Side-chain swaps in a minibinder against a bacterial HIT domain-containing protein

The surface that the binder covered on its target, a bacterial HIT domain-containing protein, was a largely nonpolar patch formed by a helix, loops and nearby strands, with charged residues at its margins. All structures and binding effects described here were computed, and none was measured.

Target sequence: MTDCLFCKIVAGEVPADIVAQTEETVAFRDIAPQAPTHVLVVPRAHHEDVGALASAEPALLGRLFAAAADVARIEGLDGGYRLLTNTGRDAGQTVSHVHVHVLGGRPLGALA

Starting sequence of the 68-residue binder: GEEELYRLFLEVLAEEGLSYDEQTARYIFHVFMRRLRRSRRFRRRPGRGDPRFYRREFRRSVRAQLLR

The predicted pose of the binder on its target:
Amino acid sequence: MTDCLFCKIVAGEVPADIVAQTEETVAFRDIAPQAPTHVLVVPRAHHEDVGALASAEPALLGRLFAAAADVARIEGLDGGYRLLTNTGRDAGQTVSHVHVHVLGGRPLGALA
Amino acid sequence: GEEELYRLFLEVLAEEGLSYDEQTARYIFHVFMRRLRRSRRFRRRPGRGDPRFYRREFRRSVRAQLLR
Repeated sequence: MTDCLFCKIVAGEVPADIVAQTEETVAFRDIAPQAPTHVLVVPRAHHEDVGALASAEPALLGRLFAAAADVARIEGLDGGYRLLTNTGRDAGQTVSHVHVHVLGGRPLGALA
Repeated sequence: GEEELYRLFLEVLAEEGLSYDEQTARYIFHVFMRRLRRSRRFRRRPGRGDPRFYRREFRRSVRAQLLR
């Protein structure tokens, strides 16, 4: 947990470009954006991925996605947006702290 | 290129007494570079190829963001 990059961002120990926060979530810009809007929304509580979060705290999972939708609204994504979360190496997960990607601001390409 | 600047950033971290794992150090480096590239100082006087400019900017950012 203390070695988790996103836990450090949540704690304010590592700088990030914060977009929005709630008591339970933090939203910050991806450092290598793949779209005009690319924001990561994370729970403050550490869970490895969406499966772990869903098993341990299903209500928080709901609020995490609600926060992601709020980010899309804040970012002005009226034309649509994509929410996704990756689990494991094959999906490209490099930080083992669950995060929802909010992508938008242009037509988005194929899923995979 | 970017790897040379990253190594310079690591030197600045070490000078200031900080050590991070690779993933964290690279994340902070990219945040600093993104902010630097958007700054008026960089846009008016791009520091292309001058390690002294980047060392100074990294030192300023480390002190302002990581040592407060």

The binder's second helix supplied most of the contacts. Each round applied one or more swaps to the incumbent, the best design so far, and only improvements were carried forward.

Round 1 introduced Tyr27Met/Val31Tyr/Arg35His. Tyr27 had rested against target Leu5, Ile9, Val14 and Ile31, Val31 had grazed target Pro15 and Ile31, and Arg35 had bonded to the target's Ala16 backbone and Asp17. With these swaps, binding was predicted to weaken greatly. No reliable pose emerged, and no single swap could be blamed.

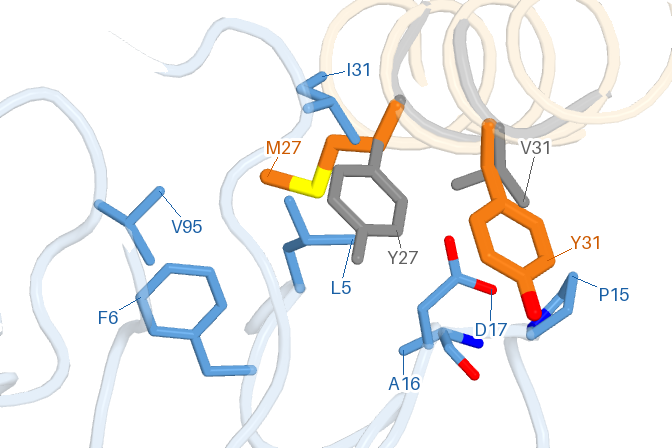
Tyr27Met and Val31Tyr overlaid on the earlier pose, with old side chains gray, new ones orange, and target residues, including Leu5, Pro15 and Ile31, blue. In every panel, a dashed line is a polar contact in that particular model; a bond that most other predictions lack is treated as absent in the text.

In round 2, His30Val replaced a histidine lying against target Ile31. The predicted effect was neutral. Valine kept that contact, suggesting that the imidazole ring was dispensable.

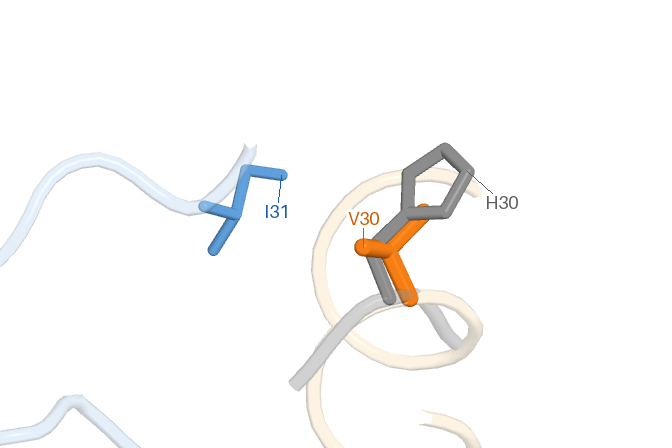
His30Val beside target Ile31.

Round 3 made Ile28Asn, where isoleucine had touched target Val14. The prediction: a much worse binder. The complex could not be modelled confidently, perhaps because a polar amide must shed water to face a valine that offers no hydrogen bond in return.

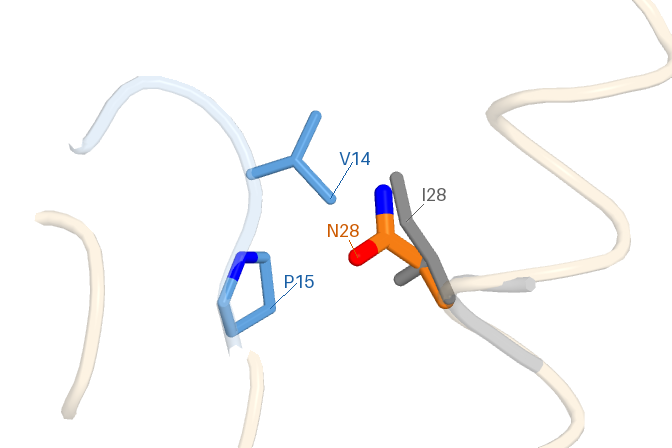
Ile28Asn beside target Val14 and Pro15.

Round 4 combined Gln23Thr/Tyr27Met/Arg34His. Gln23 had hydrogen-bonded to the target's Thr94 backbone, Tyr27 had covered the nonpolar patch, and Arg34 had skimmed target Asp17, Arg29 and Asp30. Against the incumbent, predicted binding was far inferior. There was no dependable pose. Tyr27Met, shared with round 1, was a plausible cause but was never tested alone.

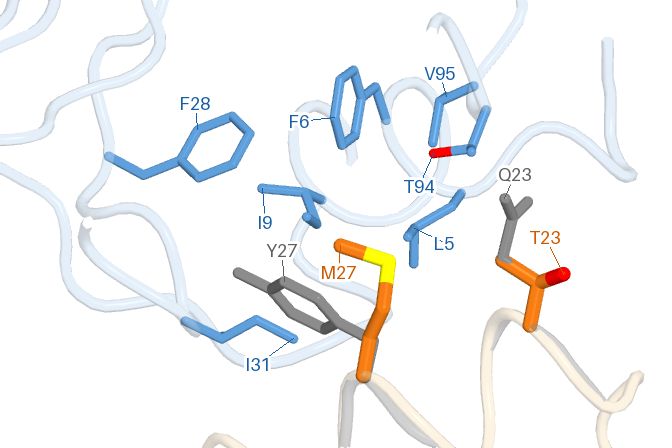
Tyr27Met and Gln23Thr overlaid on the earlier pose, near target Leu5, Ile9, Ile31 and Thr94.

In round 5, Gln65Asn shortened a fourth-helix residue that only just reached target Pro15. The modelled interface was plausibly more stable, and the variant became the incumbent. Asparagine settled against the proline, so the shorter amide may have fitted this edge better.

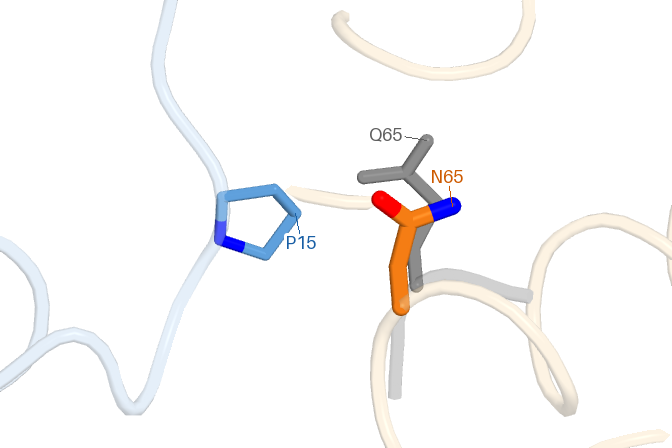
Gln65Asn beside target Pro15.

Round 6 evaluated Arg34Ser, removing an arginine that now paired with target Asp17 and leaned on target Ile31. It neither helped nor hurt predicted binding. Serine made no lasting contact, but binder Arg38 took up a salt bridge to the aspartate, which may have compensated.

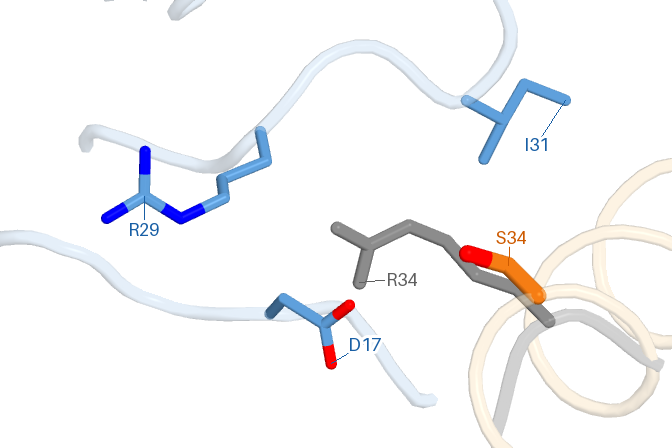
Arg34Ser near target Asp17, Arg29 and Ile31.

Round 7 introduced Met33Ala at a second-helix position without steady target contact. With this swap, binding was expected to stay about the same. Alanine also stayed clear of the target, and a new contact between binder Gln23 and target Leu5 brought no evident benefit.

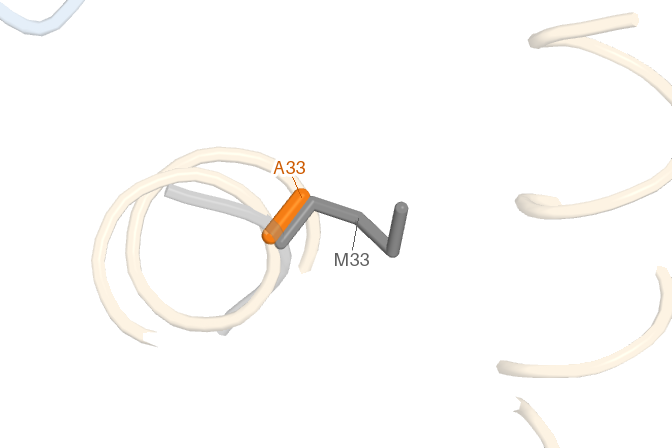
Met33Ala, with no target residue close enough to draw.

Round 8 made Gln23Ile/Asn65Phe/Arg68His. Gln23 had bonded to the target's Thr94 backbone and Asn65 had touched target Pro15, while terminal Arg68 had no regular partner. The predicted effect was negative. Ile23 only brushed target Leu5, neither Phe65 nor His68 engaged the target, and binder Arg34 approached the like-charged target Arg29. Lost contacts or repulsion could each have contributed.

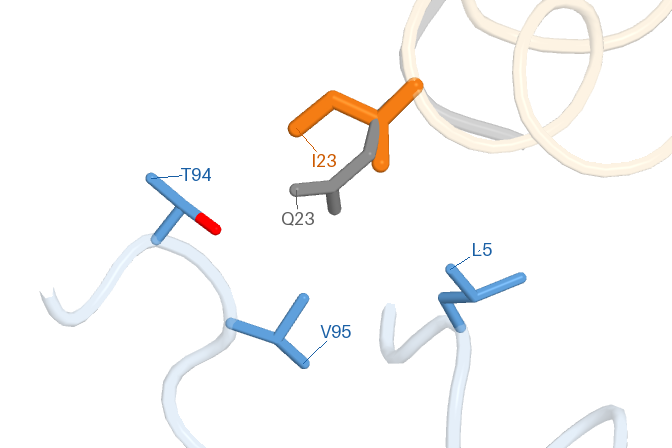
Gln23Ile near target Leu5, Thr94 and Val95.

In round 9, Asp21Glu lengthened a loop residue that formed a salt bridge with target Lys8. The prediction: a worse binder. Glutamate scarcely met target Asp3 and Lys8, and binder Thr24 lost its hydrogen bond to that lysine. Because the charge was unchanged, the reach of the carboxylate probably mattered.

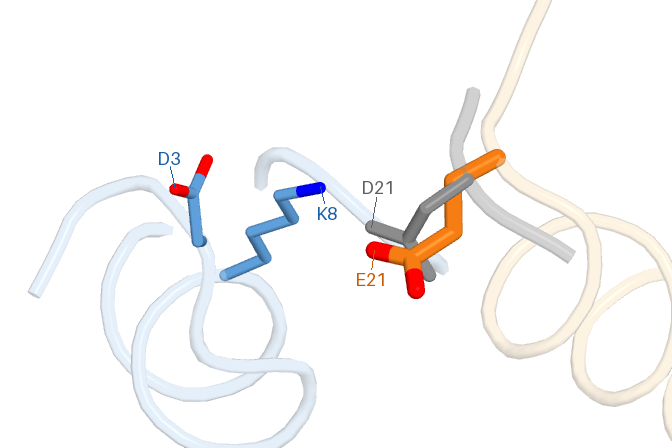
Asp21Glu near target Asp3 and Lys8.

Round 10 tried Pro46Ala in a loop away from the interface. Set against the incumbent, its predicted binding was indistinguishable. Alanine made no steady contact either. Binder Arg34 again neared target Arg29, suggesting that this approach alone cost little.

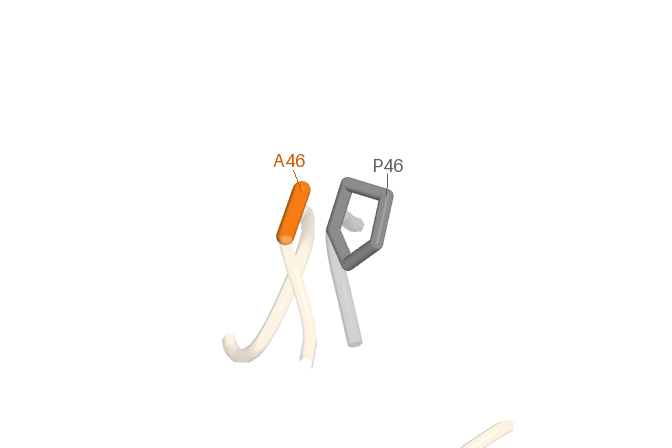
Pro46Ala, with no target residue close enough to draw.

Round 11 combined Tyr27Phe/Val31Phe/Leu66Phe. Tyr27 had occupied the nonpolar patch, Val31 had grazed target Pro15 and Ile31, and Leu66 had rested on that proline. The modelled interface was plausibly less stable. Phe27 added target Ala16, Phe31 covered target Pro15, Ala16 and Ile31, and Phe66 kept the proline. However, binder Ile28 left the proline, and binder Arg34 exchanged target Asp17 for Pro33. The rings may have crowded their neighbours, though the contacts did not settle the cause.

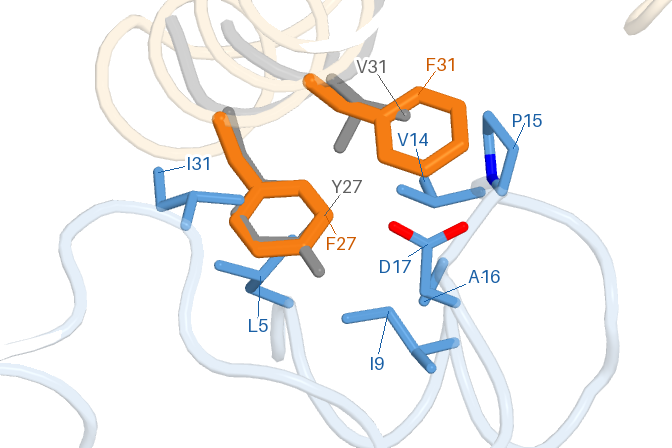
Tyr27Phe and Val31Phe near target Leu5, Ile9, Pro15, Ala16 and Ile31.

Round 12 introduced Asp21Arg, reversing the charge paired with target Lys8. With arginine there, binding was predicted to weaken. It lay against target Asp3, while the salt bridge and binder Thr24's bond to the lysine both disappeared, consistent with a need for a short acidic side chain.

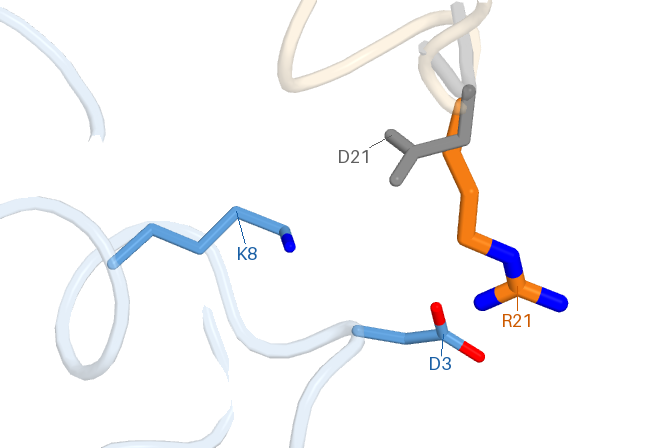
Asp21Arg near target Asp3 and Lys8.

Round 13 made Asp21Gly/Ile28Leu/Val31Ile. Asp21 had held target Lys8, Ile28 had covered target Val14 and Pro15, and Val31 had skimmed target Pro15 and Ile31. The computed effect was negative. Leucine kept its predecessor's contacts, the new isoleucine met target Ile31, and binder Tyr27 bonded to the target's Pro15 backbone. Yet Gly21 and Thr24 left target Lys8 unpaired, Arg35 lost target Asp17, and Leu66 lost the proline. Given rounds 9 and 12, removing the aspartate probably contributed.

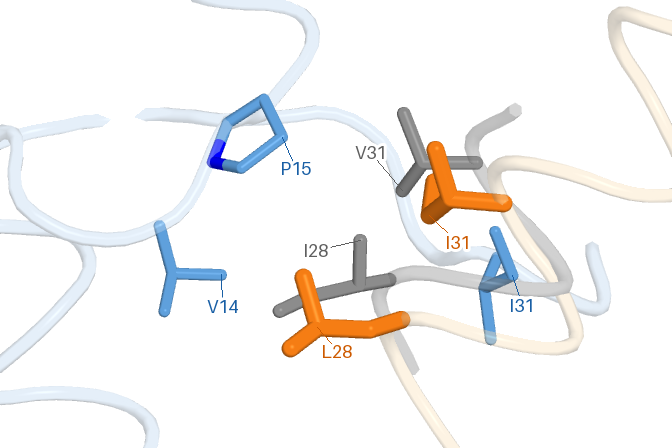
Ile28Leu and Val31Ile near target Val14, Pro15 and Ile31.

Round 14 tested Val31Tyr alone, enlarging a residue that hardly reached target Pro15 and Ile31. The prediction: a better binder, and a new incumbent. Tyrosine spread over both and target Ala16, binder Tyr27 bonded to the proline's backbone, and binder Arg34 reached target Pro33. These gains apparently outweighed the loss of Ile28's proline contact and of the salt bridges from Arg34 and Arg35 to target Asp17.

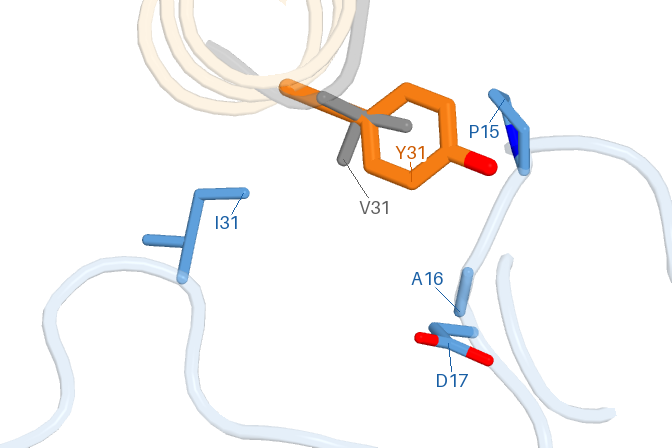
Val31Tyr near target Pro15, Ala16, Asp17 and Ile31.

In round 15, Tyr31Ile removed that ring from target Pro15, Ala16 and Ile31. Compared with the incumbent, predicted binding was inferior. Isoleucine missed the alanine, and binder Tyr27's backbone bond and Arg34's contact with target Pro33 were lost. Both salt bridges returned, suggesting that they were worth less here than the ring's coverage.

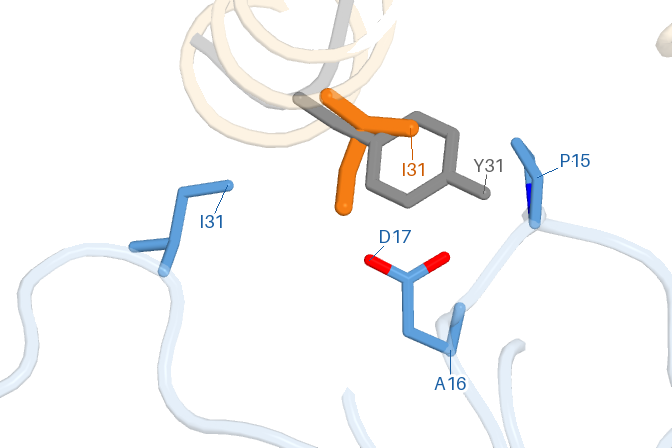
Tyr31Ile near target Pro15, Ala16, Asp17 and Ile31.

Round 16 made Ile28Tyr at the residue resting on target Val14. The modelled interface was plausibly far less stable. No trustworthy pose was found. Together with round 3, this suggested a snug nonpolar site that tolerated neither an amide nor a bulky ring.

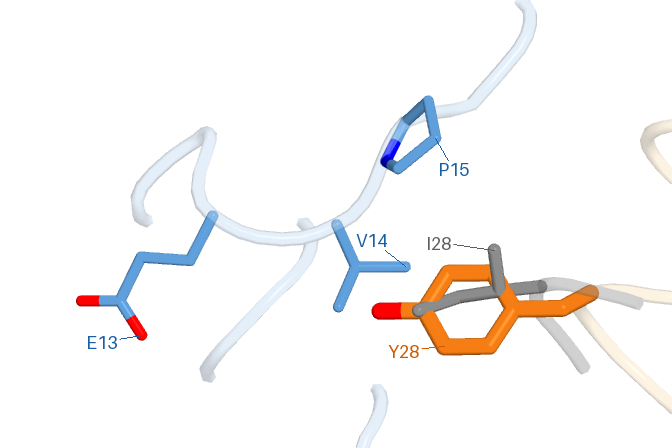
Ile28Tyr near target Glu13, Val14 and Pro15.

Round 17 evaluated Asn65Glu, where asparagine lay against target Pro15. Predicted binding was neither helped nor hurt. Glutamate only brushed the proline, so close packing there could not fully explain the gain in round 5.

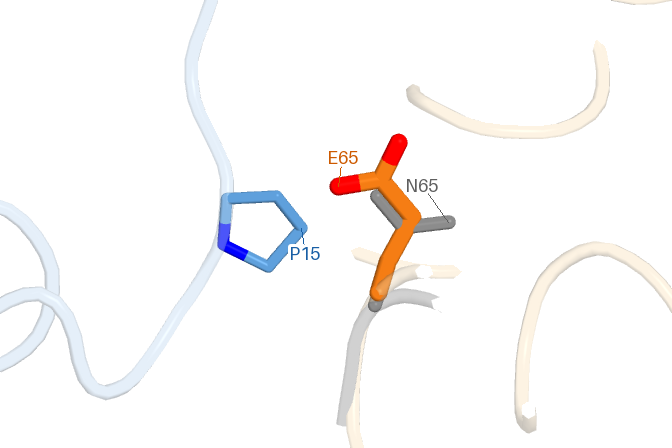
Asn65Glu beside target Pro15.

Round 18 combined Tyr31Val/Arg45Val/Gly49Ala. Tyr31 had covered target Pro15, Ala16 and Ile31, whereas the loop residues had no steady target contacts. The swaps hurt predicted binding. Valine touched the target only lightly, and binder Tyr27 lost its backbone bond, although Ile28 regained the proline. Binder Arg34 left target Ile31 and Pro33 for Asp17, close to Arg29. As the loop positions remained disengaged, the missing ring was the likeliest cause.

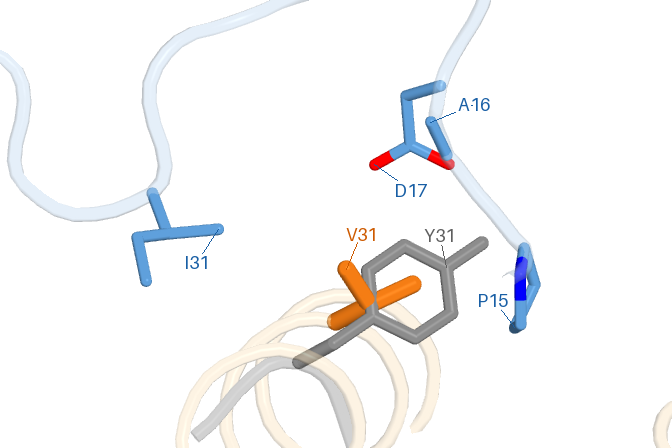
Tyr31Val near target Pro15, Ala16, Asp17 and Ile31.

Round 19 introduced Tyr27Trp/Tyr31Val/Arg38Gln. Tyr27 had touched target Leu5, Ile9, Val14 and Ile31 and bonded to the Pro15 backbone, Tyr31 had covered target Pro15, Ala16 and Ile31, and Arg38 had no steady partner. With these swaps, binding was predicted to improve, and the variant became the incumbent. Tryptophan kept the hydrogen bond and gave up target Val14, but reached target Phe6 and Phe28. Binder Ile28, Val31 and Phe32 gathered on the proline, Gln23 met target Leu5, and Arg34 left target Ile31 and Pro33. The larger indole may have filled the patch more completely, although no variant isolated it.

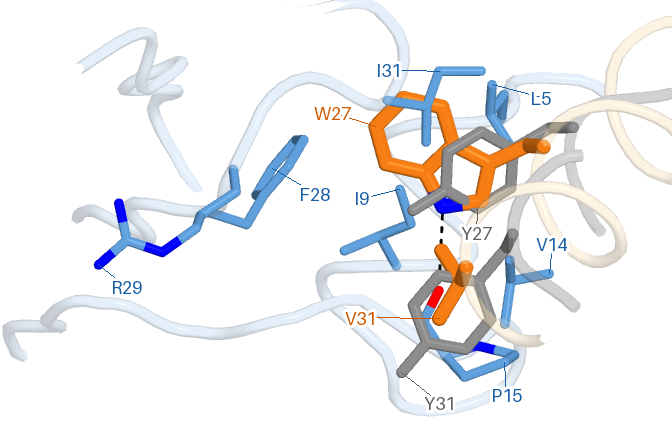
Tyr27Trp and Tyr31Val near target Leu5, Ile9, Pro15, Phe28 and Ile31.

This design was the best overall. It differed from the start by Tyr27Trp/Arg38Gln/Gln65Asn and was predicted to bind far better.

Final binder sequence: GEEELYRLFLEVLAEEGLSYDEQTARWIFHVFMRRLRQSRRFRRRPGRGDPRFYRREFRRSVRANLLR

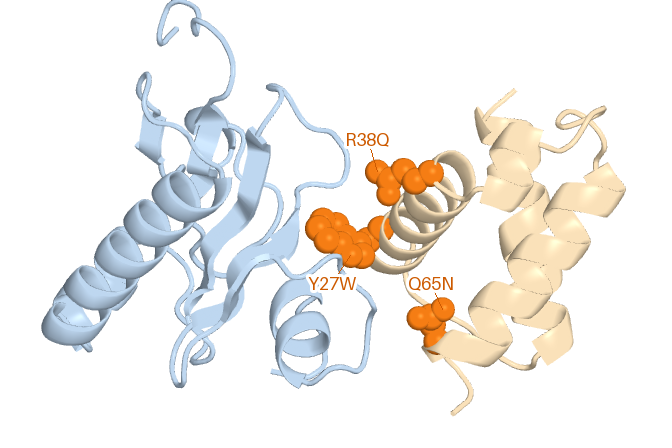
The final complex, with the target pale blue, the binder pale orange and side chains that differ from the start as orange spheres.

The predictions favored a large aromatic residue at binder position 27, able both to cover the nonpolar patch and to donate a hydrogen bond to the target's Pro15 backbone. Position 28 called for a medium-sized aliphatic side chain against target Val14. Position 31 appeared to depend on its neighbour, since tyrosine was preferred beside Tyr27, while valine sufficed in the design with Trp27. At the margins, the favored designs kept Asp21 and Thr24 on target Lys8, Gln23 on the target's Thr94 backbone and Arg35 near target Ala16 and Asp17. Near target Pro15 they kept Leu66, with asparagine preferred to glutamine at position 65.

Binder positions 30, 33, 34 and 46 tolerated the single swaps tried. The predictions argued against replacing Asp21, even with glutamate, against a polar or bulky residue at position 28 and, less certainly, against methionine at position 27 or several phenylalanines introduced together around target Pro15.